# Shaping a minibinder against PqaA

The surface this binder covers on PqaA, a protein from Enterobacterales, includes a strand at the start of the chain and a nearby helix lined with hydrophobic side chains. The binder, 64 residues long, lays its third strand along the target's strand and rests its second helix against the target's helix.

The target sequence: MKSLRIVPNTSHYSIKQITEESLVTFINRFQDKKTLPQVFGIIQHNLLTVYFSEEPIKVVRWTATNPNARDFRYACGIRYHPLTIDIPANNRVNITLNEPVTGWEATYIEATFDDGYVATTQVYITPDDKYAQTAPPSVNTACQTLPGRGLGENDIADGA

The starting binder: QPFSHTISAKNGRLTINAVKKGEPVKTLQLADNPDADDDYDGDDGFYDAFYDDIRELARRLLSQ

Predicted starting complex, target first:
């Protein structure tokens, strides 16, 4: 049984606190012989259906945009923005993802449960049928990526 | 009581496995990059910087 948490907008200091909070809730459920909450997405083009194995107490849609590259790393200046959405009936929600005319949008769904456990879907990037035409530009050394990642056949693997 | 655990950081993911004798393994993954996977050669040193602190916290919690 596996649980995923996407962690938005983190530096190496802020991710540590979030990691510790997730570890506490994970170990508490493990010791109490509880199942891990499942947050599971099925996507068809831009329609995302999310299933929850337990009733969440908070559901957040996180989005980020990149007009220039299919690259959503924090070090490249990308920031996710939260939108709290209504608690879904029957532990299911349908979400239409935005398809920007230029660039890409990344979306994931975050659920918080009554013991403070947090679980998410994976990240979904729209449009799902478009690839970048050029390598992402470097905004600093930490955000360099392989030339042509997501551009098809002509990638060069120089490391991170 | 007889718990075991592993904690690893690789390919932009922090993976925590916990197992109790006679029960299936439970896994928590944390990721800060949507493109992180087993083949990603990214900056895994980010997770390594606090890896020992996270292992110590897990040990302390599981000993309670």
């Amino acid at each position: 049984m596996k649980s995923l948490r996407i962690v938005p907008n983190t530096s190496h200091y802020s991710i540590k606190q979030i990691t510790e909070e997730s570890l506490v809730t994970f170990i508490n459920r493990f010791q109490d012989k509880k199942t891990l909450p499942q947050v599971f997405g099925i996507i068809q083009h831009n329609l995302l259906t999310v299933y929850f194995s337990e009733e969440p107490i908070k559901v957040v849609r996180w989005t980020a945009t990149n007009p220039n590259a299919r690259d959503f790393r924090y070090a490249c200046g990308i920031r996710y923005h939260p939108l709290t959405i209504d608690i879904p009936a029957n532990n299911r929600v349908n979400i239409t993802l935005n398809e920007p005319v230029t660039g890409w949008e990344a979306t994931y769904i975050e659920a918080t449960f009554d013991d403070g456990y947090v679980a998410t879907t994976q990240v979904y990037i729209t449009p799902d049928d478009k690839y970048a035409q050029t390598a992402p530009p470097s905004v600093n050394t930490a955000c360099q990526t392989l030339p042509g990642r997501g551009l098809g056949e002509n990638d060069i693997a120089d490391g991170a | 009581q007889p718990f075991s655990h592993t904690i690893s950081a690789k390919n932009g993911r922090l993976t925590i496995n916990a197992v109790k004798k006679g029960e299936p393994v439970k896994t928590l993954q944390l990721a800060d990059n949507p493109d992180a996977d087993d083949d990603y050669d990214g900056d895994d040193g980010f997770y390594d910087a606090f890896y020992d602190d996270i292992r110590e916290l897990a040990r302390r919690l599981l000993s309670q």

All structures are modelled and all binding effects predicted from them, with nothing measured. Each candidate is made from the best design so far and compared with it. Swaps are always in the binder, and target residues are identified as such.

## Phenylalanine in place of Leu14, glycine in place of Ala18, proline in place of Ala31

Is this candidate expected to bind less well than the starting design? Yes, its predicted binding is far weaker, and no reliable pose emerges.

Ala31, in the third strand, makes backbone hydrogen bonds with target Arg5 and Val7. Proline lacks an amide hydrogen and could disrupt that pairing. Glycine also removes the side chain touching target Phe26 and Phe30, while phenylalanine adds bulk near target Thr19, so the blame cannot be divided.

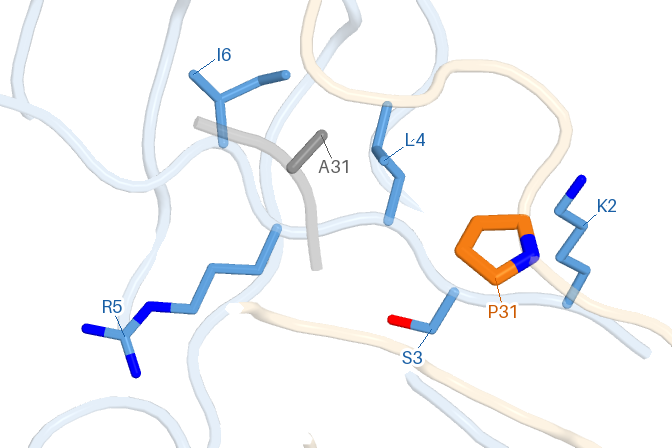
Proline in place of Ala31, laid onto the earlier pose near target Lys2 to Ile6, with the old side chain gray, the new one orange and target residues blue. Dashes in these pictures mark polar contacts in a single prediction; a bond that most other predictions lack is treated as absent in the text.

## Glutamate in place of both Phe46 and Ala58

Following these swaps, how does predicted binding compare with the best design so far? It is far worse, again without a dependable pose.

Phe46, in the first helix, lies against target Ser11, His12 and Ile15, and Ala58, in the second, meets target Leu23. Burying a charge beside either hydrophobic side chain is probably costly.

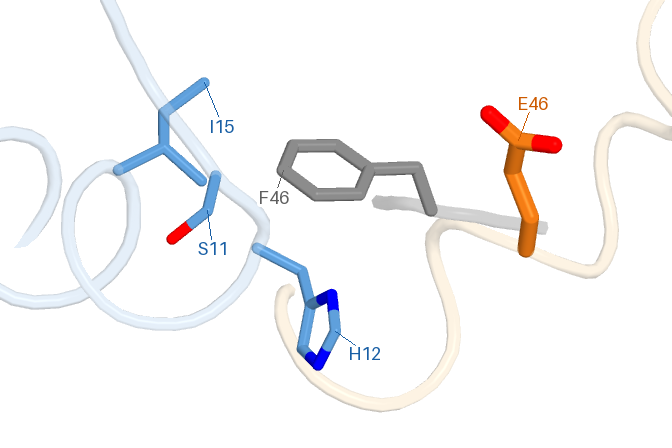
Glutamate in place of Phe46, laid onto the earlier pose beside target Ser11, His12 and Ile15.

## Isoleucine in place of Leu30, tyrosine in place of Phe46

Is complex formation predicted to be favored or disfavored by this pair? Favored, and both swaps carry forward.

Leu30 touches target Arg5, Thr19 and Ser22, whereas isoleucine keeps only Thr19. Tyr46 leaves phenylalanine's partners for target Tyr13. These contacts do not explain the gain, though isoleucine's branched shape generally suits a strand.

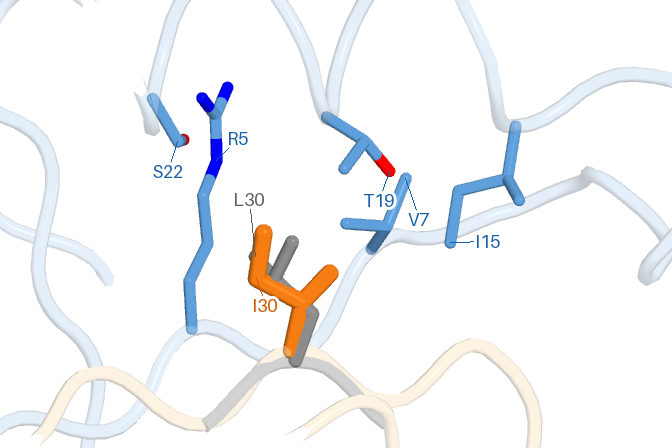
Isoleucine in place of Leu30, among target Arg5, Val7, Ile15, Thr19 and Ser22.

## Leucine in place of Asp32, methionine in place of Tyr46, phenylalanine in place of Tyr47

Should we expect this candidate to bind less well than the best design so far? No, better binding is expected, and all three swaps are kept.

Asp32, ending the third strand, hydrogen-bonds to the backbone of target His12. Leucine instead nestles against target Val7, Thr10 and Ile15, and Met46 joins it on the last two. Phe47 only grazes the target. Binder Asn33 also gains hydrogen bonds to the backbone of target Val7 and Asn9. A hydrophobic cluster beside extended strand pairing plausibly explains the improvement.

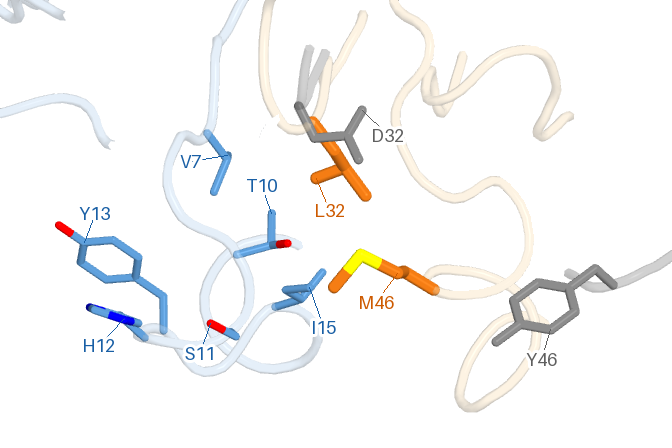
Leucine in place of Asp32 and methionine in place of Tyr46, near target Val7, Thr10 and Ile15.

## Isoleucine in place of Ser8, alanine in place of Lys26, glutamate in place of Gly42

How does the candidate compare after these swaps? Its predicted binding is far worse.

Positions 8 and 42 make no lasting target contact before or after. Lys26, in the third strand, lies along target Phe26, Phe30 and Leu36 and hydrogen-bonds to the backbone of target Lys34. Alanine reaches only the phenylalanines, and binder Val25 loses its backbone bond to target Met1. The lysine's removal is the likeliest cause.

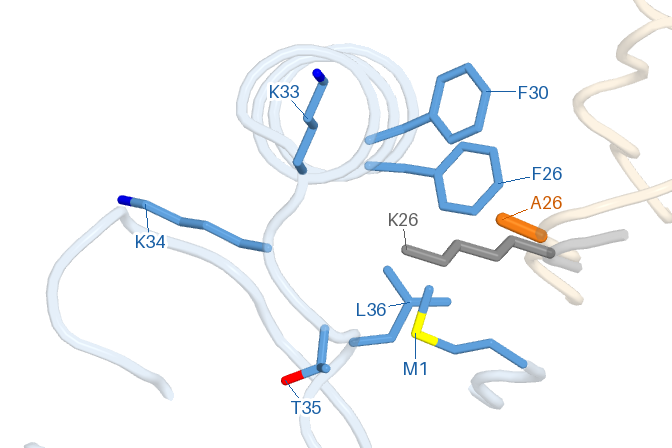
Alanine in place of Lys26, near target Phe26, Phe30, Lys34 and Leu36.

## Alanine in place of Lys26, valine in place of Asp38, glutamate in place of Gly42

Does the model favor or disfavor the complex with these swaps? It strongly disfavors it.

Neither loop position, 38 or 42, steadily touches the target in either form. Ala26 retains only target Phe26, and the bonds to target Lys34 and Met1 disappear. Suspicion stays on position 26, although Glu42 is also common to this candidate and the previous one.

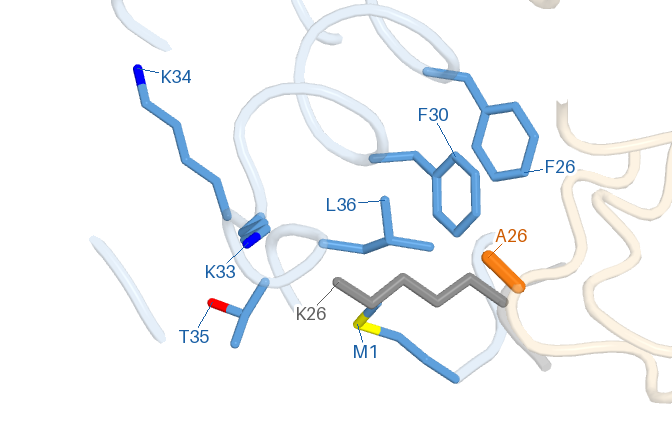
Alanine in place of Lys26, with target Met1, Phe26 and Lys34.

## Alanine in place of Lys26, isoleucine in place of Phe50

Would one expect the candidate with this pair to bind less well? Yes, it is predicted to bind more weakly.

In the loop before the second helix, Ile50 preserves phenylalanine's contacts with target Ile15, Lys16 and Thr19. Ala26 again keeps only target Phe26. Since Gly42 is untouched here, the missing lysine looks costly in itself.

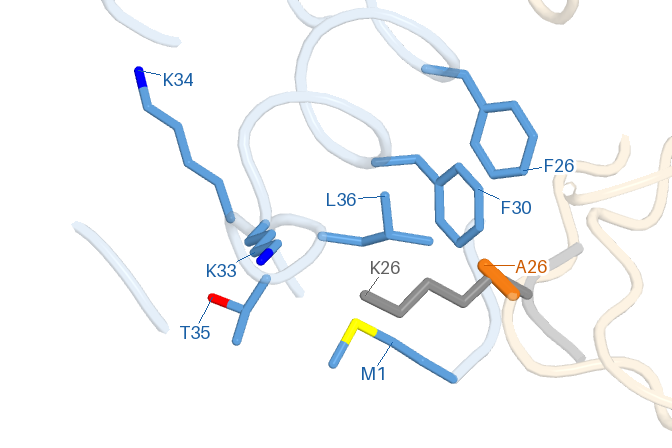
Alanine in place of Lys26, beside target Phe26, Phe30 and Leu36.

## Leucine in place of both Lys26 and Phe50, threonine in place of Ile30

With these swaps, how does modelled binding compare? It is far worse, and the model cannot place the binder with confidence.

Leucine cannot supply lysine's side-chain hydrogen bond. Threonine puts a smaller, polar group where Ile30 meets target Thr19 and Ser22, and Leu50 offers less surface than phenylalanine. Any of these could contribute.

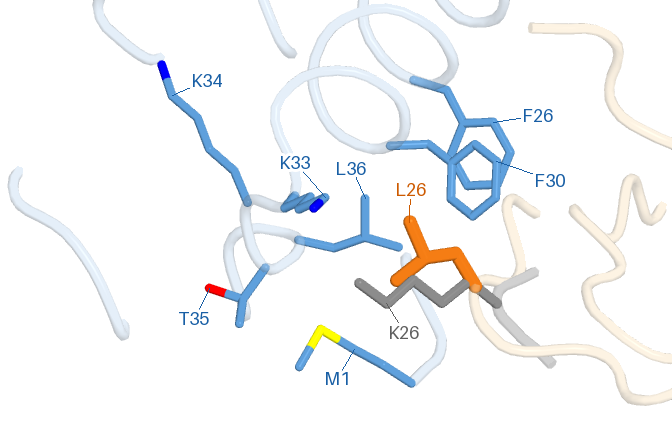
Leucine in place of Lys26, near target Phe26, Lys34 and Leu36.

## Tyrosine in place of Phe3, alanine in place of Lys26, glutamate in place of Gly42

Is complex formation predicted to gain or suffer from these swaps? It suffers greatly.

Tyr3, in the first strand, keeps target Phe30 but loses Gln31. Glu42 now forms a salt bridge with target Arg73, which apparently cannot make up for Ala26 losing target Lys34 and Leu36. Binder Asn33 also loses its backbone bond to target Val7.

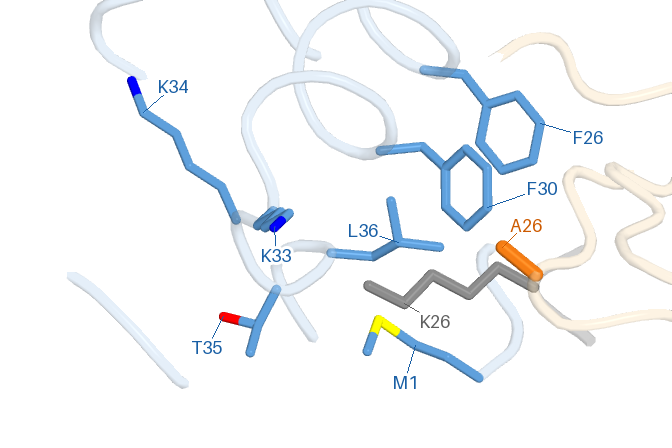
Alanine in place of Lys26, with target Phe30, Lys34 and Leu36.

## Methionine in place of Leu14, arginine in place of Lys20, glutamate in place of Asp43

Should we expect this candidate to bind less well? No, better binding is expected, and it becomes the best design so far.

Lys20, in the second strand, merely sits near the like charge of target Lys33. Arginine shares that drawback but leans on target Phe30 and Lys33 and hydrogen-bonds to the Phe30 backbone. Its longer reach may account for the gain, since Met14 and Glu43 only brush target Thr19 and Tyr74, respectively.

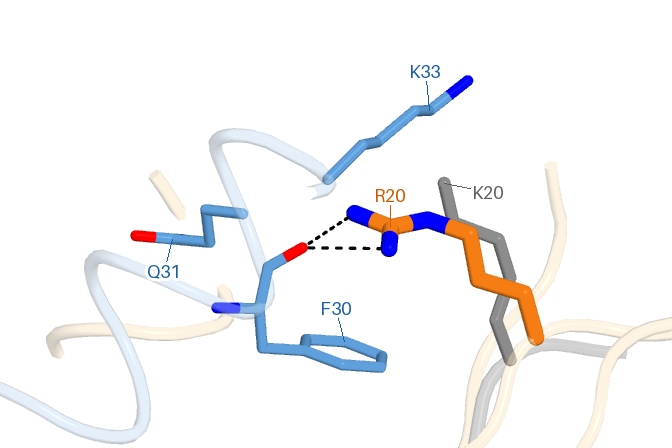
Arginine in place of Lys20, beside target Phe30, Gln31 and Lys33.

## Valine in place of Thr27, serine in place of Phe47, aspartate in place of Ile54

Following these swaps, how does predicted binding compare? It is worse.

Val27 keeps threonine's backbone bonds to target Met1 and Ser3, and Ser47, like phenylalanine, only skims the target. Asp54, however, gives up isoleucine's seat on target Thr19 and Glu20, perhaps repelled by the glutamate. The pose shifts, and the binder's second helix loses contacts with target Leu23 and Ile27.

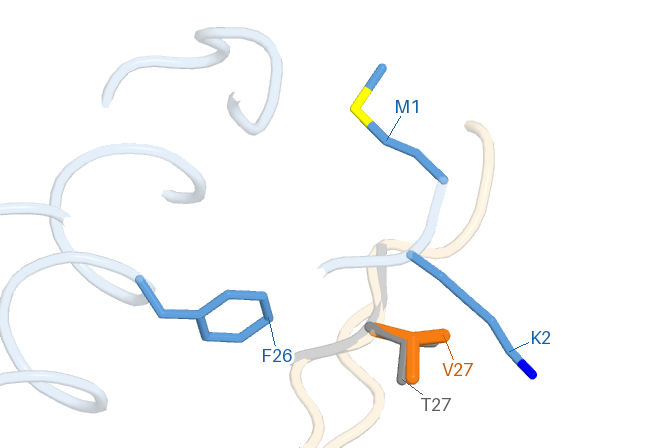
Valine in place of Thr27, near target Met1, Lys2 and Phe26.

## Leucine in place of both Arg20 and Glu43, glutamate in place of Lys26

Do the predictions favor or disfavor this complex? They strongly disfavor it.

Leu20 and Glu26 still touch target Phe30, but the hydrogen bonds to the backbone of target Phe30 and Lys34 are gone. Neither new side chain can ordinarily donate to a backbone carbonyl, which may explain the drop. Leu43 has no lasting contact.

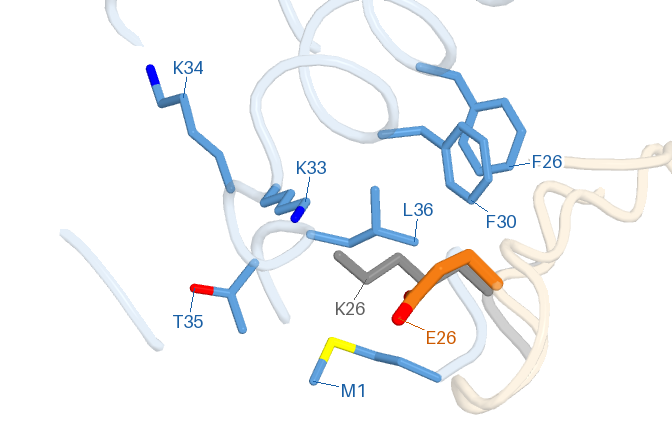
Glutamate in place of Lys26, near target Phe26, Phe30 and Lys34.

## Isoleucine in place of Leu28, glutamate in place of Asp35, serine in place of Asp53

Are these swaps expected to weaken binding? Yes, the predicted binding is much weaker.

Ile28, in the third strand, keeps target Phe26 but loses Ser22. Glu35 trades aspartate's salt bridge with target Arg149 for contact with target Phe72 and Arg73, and Ser53 forfeits the bridge with target Lys16. Modest chemical changes thus remove charge pairing, a plausible source of the loss.

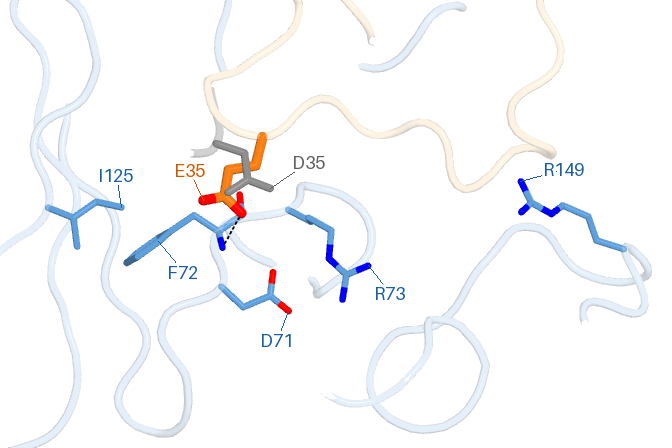
Glutamate in place of Asp35, among target Asp71, Phe72, Arg73 and Arg149.

## Glutamate in place of Gly42, isoleucine in place of Phe50

How does this candidate compare with the best design so far? Its predicted binding is comparable, and neither swap is kept.

Ile50 again holds target Ile15, Lys16 and Thr19. Glu42 picks up target Ala142, while binder Asn33 loses its backbone bond to target Val7. Both swaps earlier accompanied alanine at position 26, so their tolerance here strengthens the case that Lys26 matters.

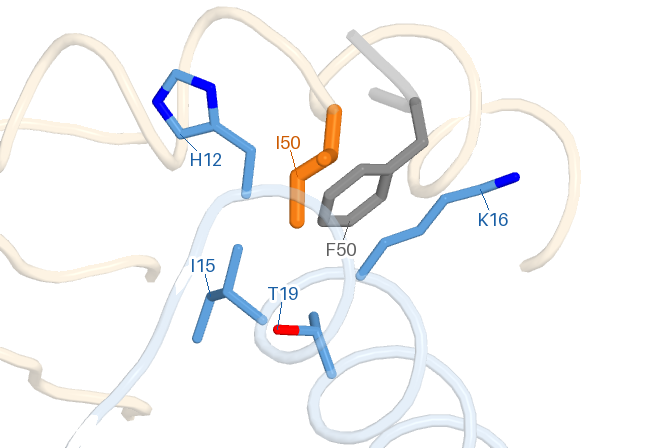
Isoleucine in place of Phe50, beside target His12, Ile15, Lys16 and Thr19.

## Phenylalanine in place of Lys26, leucine in place of Ile30, aspartate in place of Phe50

Is complex formation predicted to be favored or disfavored here? Strongly disfavored.

The new ring spreads across target Met1, Phe26, Phe30 and Lys34 to Leu36, but lacks lysine's hydrogen bond. Leu30 exchanges target Ser22 for Arg5, and Asp50 lets go of the target's helix. Broader packing at one site seems unable to offset the lost bond and hydrophobic anchor.

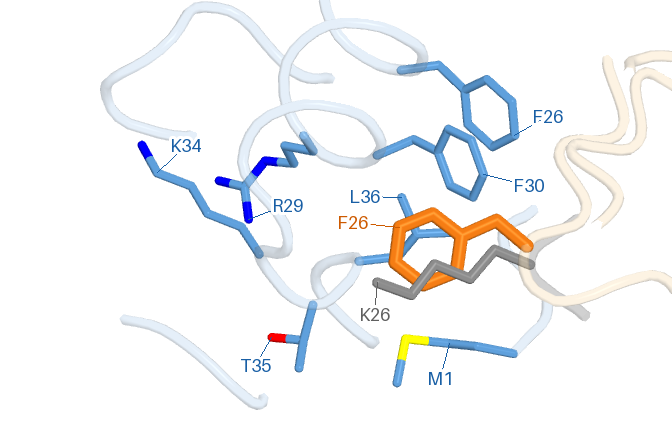
Phenylalanine in place of Lys26, among target Met1, Phe26, Phe30, Lys34 and Leu36.

## Valine in place of both Ala18 and Pro34, tyrosine in place of Met46

Should we expect this candidate to bind less well? Yes, it is predicted to bind more weakly.

Val18 keeps alanine's contacts with target Phe26 and Phe30. Pro34 tucks its loop against target Ile6, Tyr80, Tyr108 and Val123, whereas valine makes no lasting contact, perhaps lacking proline's rigidity. Tyr46 also leaves target Thr10, Ser11 and Ile15 for His12, so the cost may be shared.

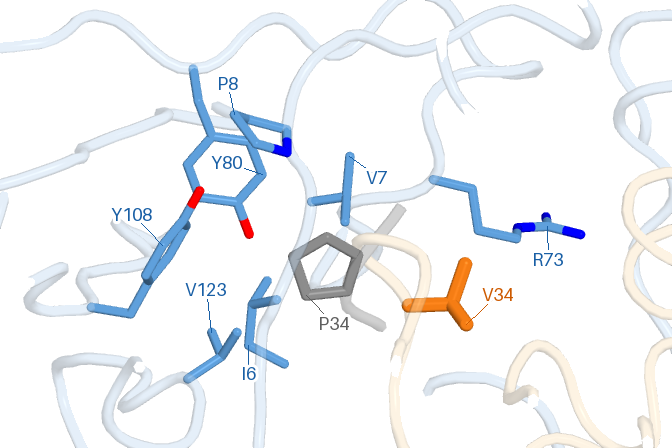
Valine in place of Pro34, near target Ile6, Tyr80, Tyr108 and Val123.

## What this target wants

The best design overall carries Met14, Arg20, Ile30, Leu32, Glu43, Met46 and Phe47. It has a confidently modelled interface and is predicted to bind far better than the starting design.

Its sequence: QPFSHTISAKNGRMTINAVRKGEPVKTLQIALNPDADDDYDGEDGMFDAFYDDIRELARRLLSQ

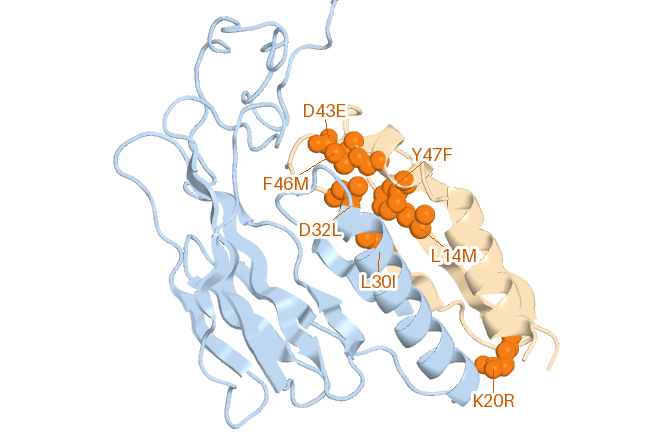
The final complex, with the target pale blue, the binder pale orange and side chains that differ from the start as orange spheres.

The predictions favor backbone pairing between binder residues 25 to 33 and target Met1 to Val7. They favor hydrophobic cover for the target's helix: Leu32 and Met46 on its Ile15, Ile30, Ile54 and either phenylalanine or isoleucine at position 50 on its Thr19, and Ala58, Leu61 and Leu62 along its Leu23 and Ile27.

At the edges, they favor long hydrogen-bond donors, Arg20 and especially Lys26, reaching the target's backbone, along with Pro34 in its pocket and Asp35 and Asp53 paired with target Arg149 and Lys16.

They argue against replacing Lys26, putting proline in the paired strand, or placing acids at binder positions 46, 50, 54 and 58. Because the swaps came in groups, each single-position preference remains an inference.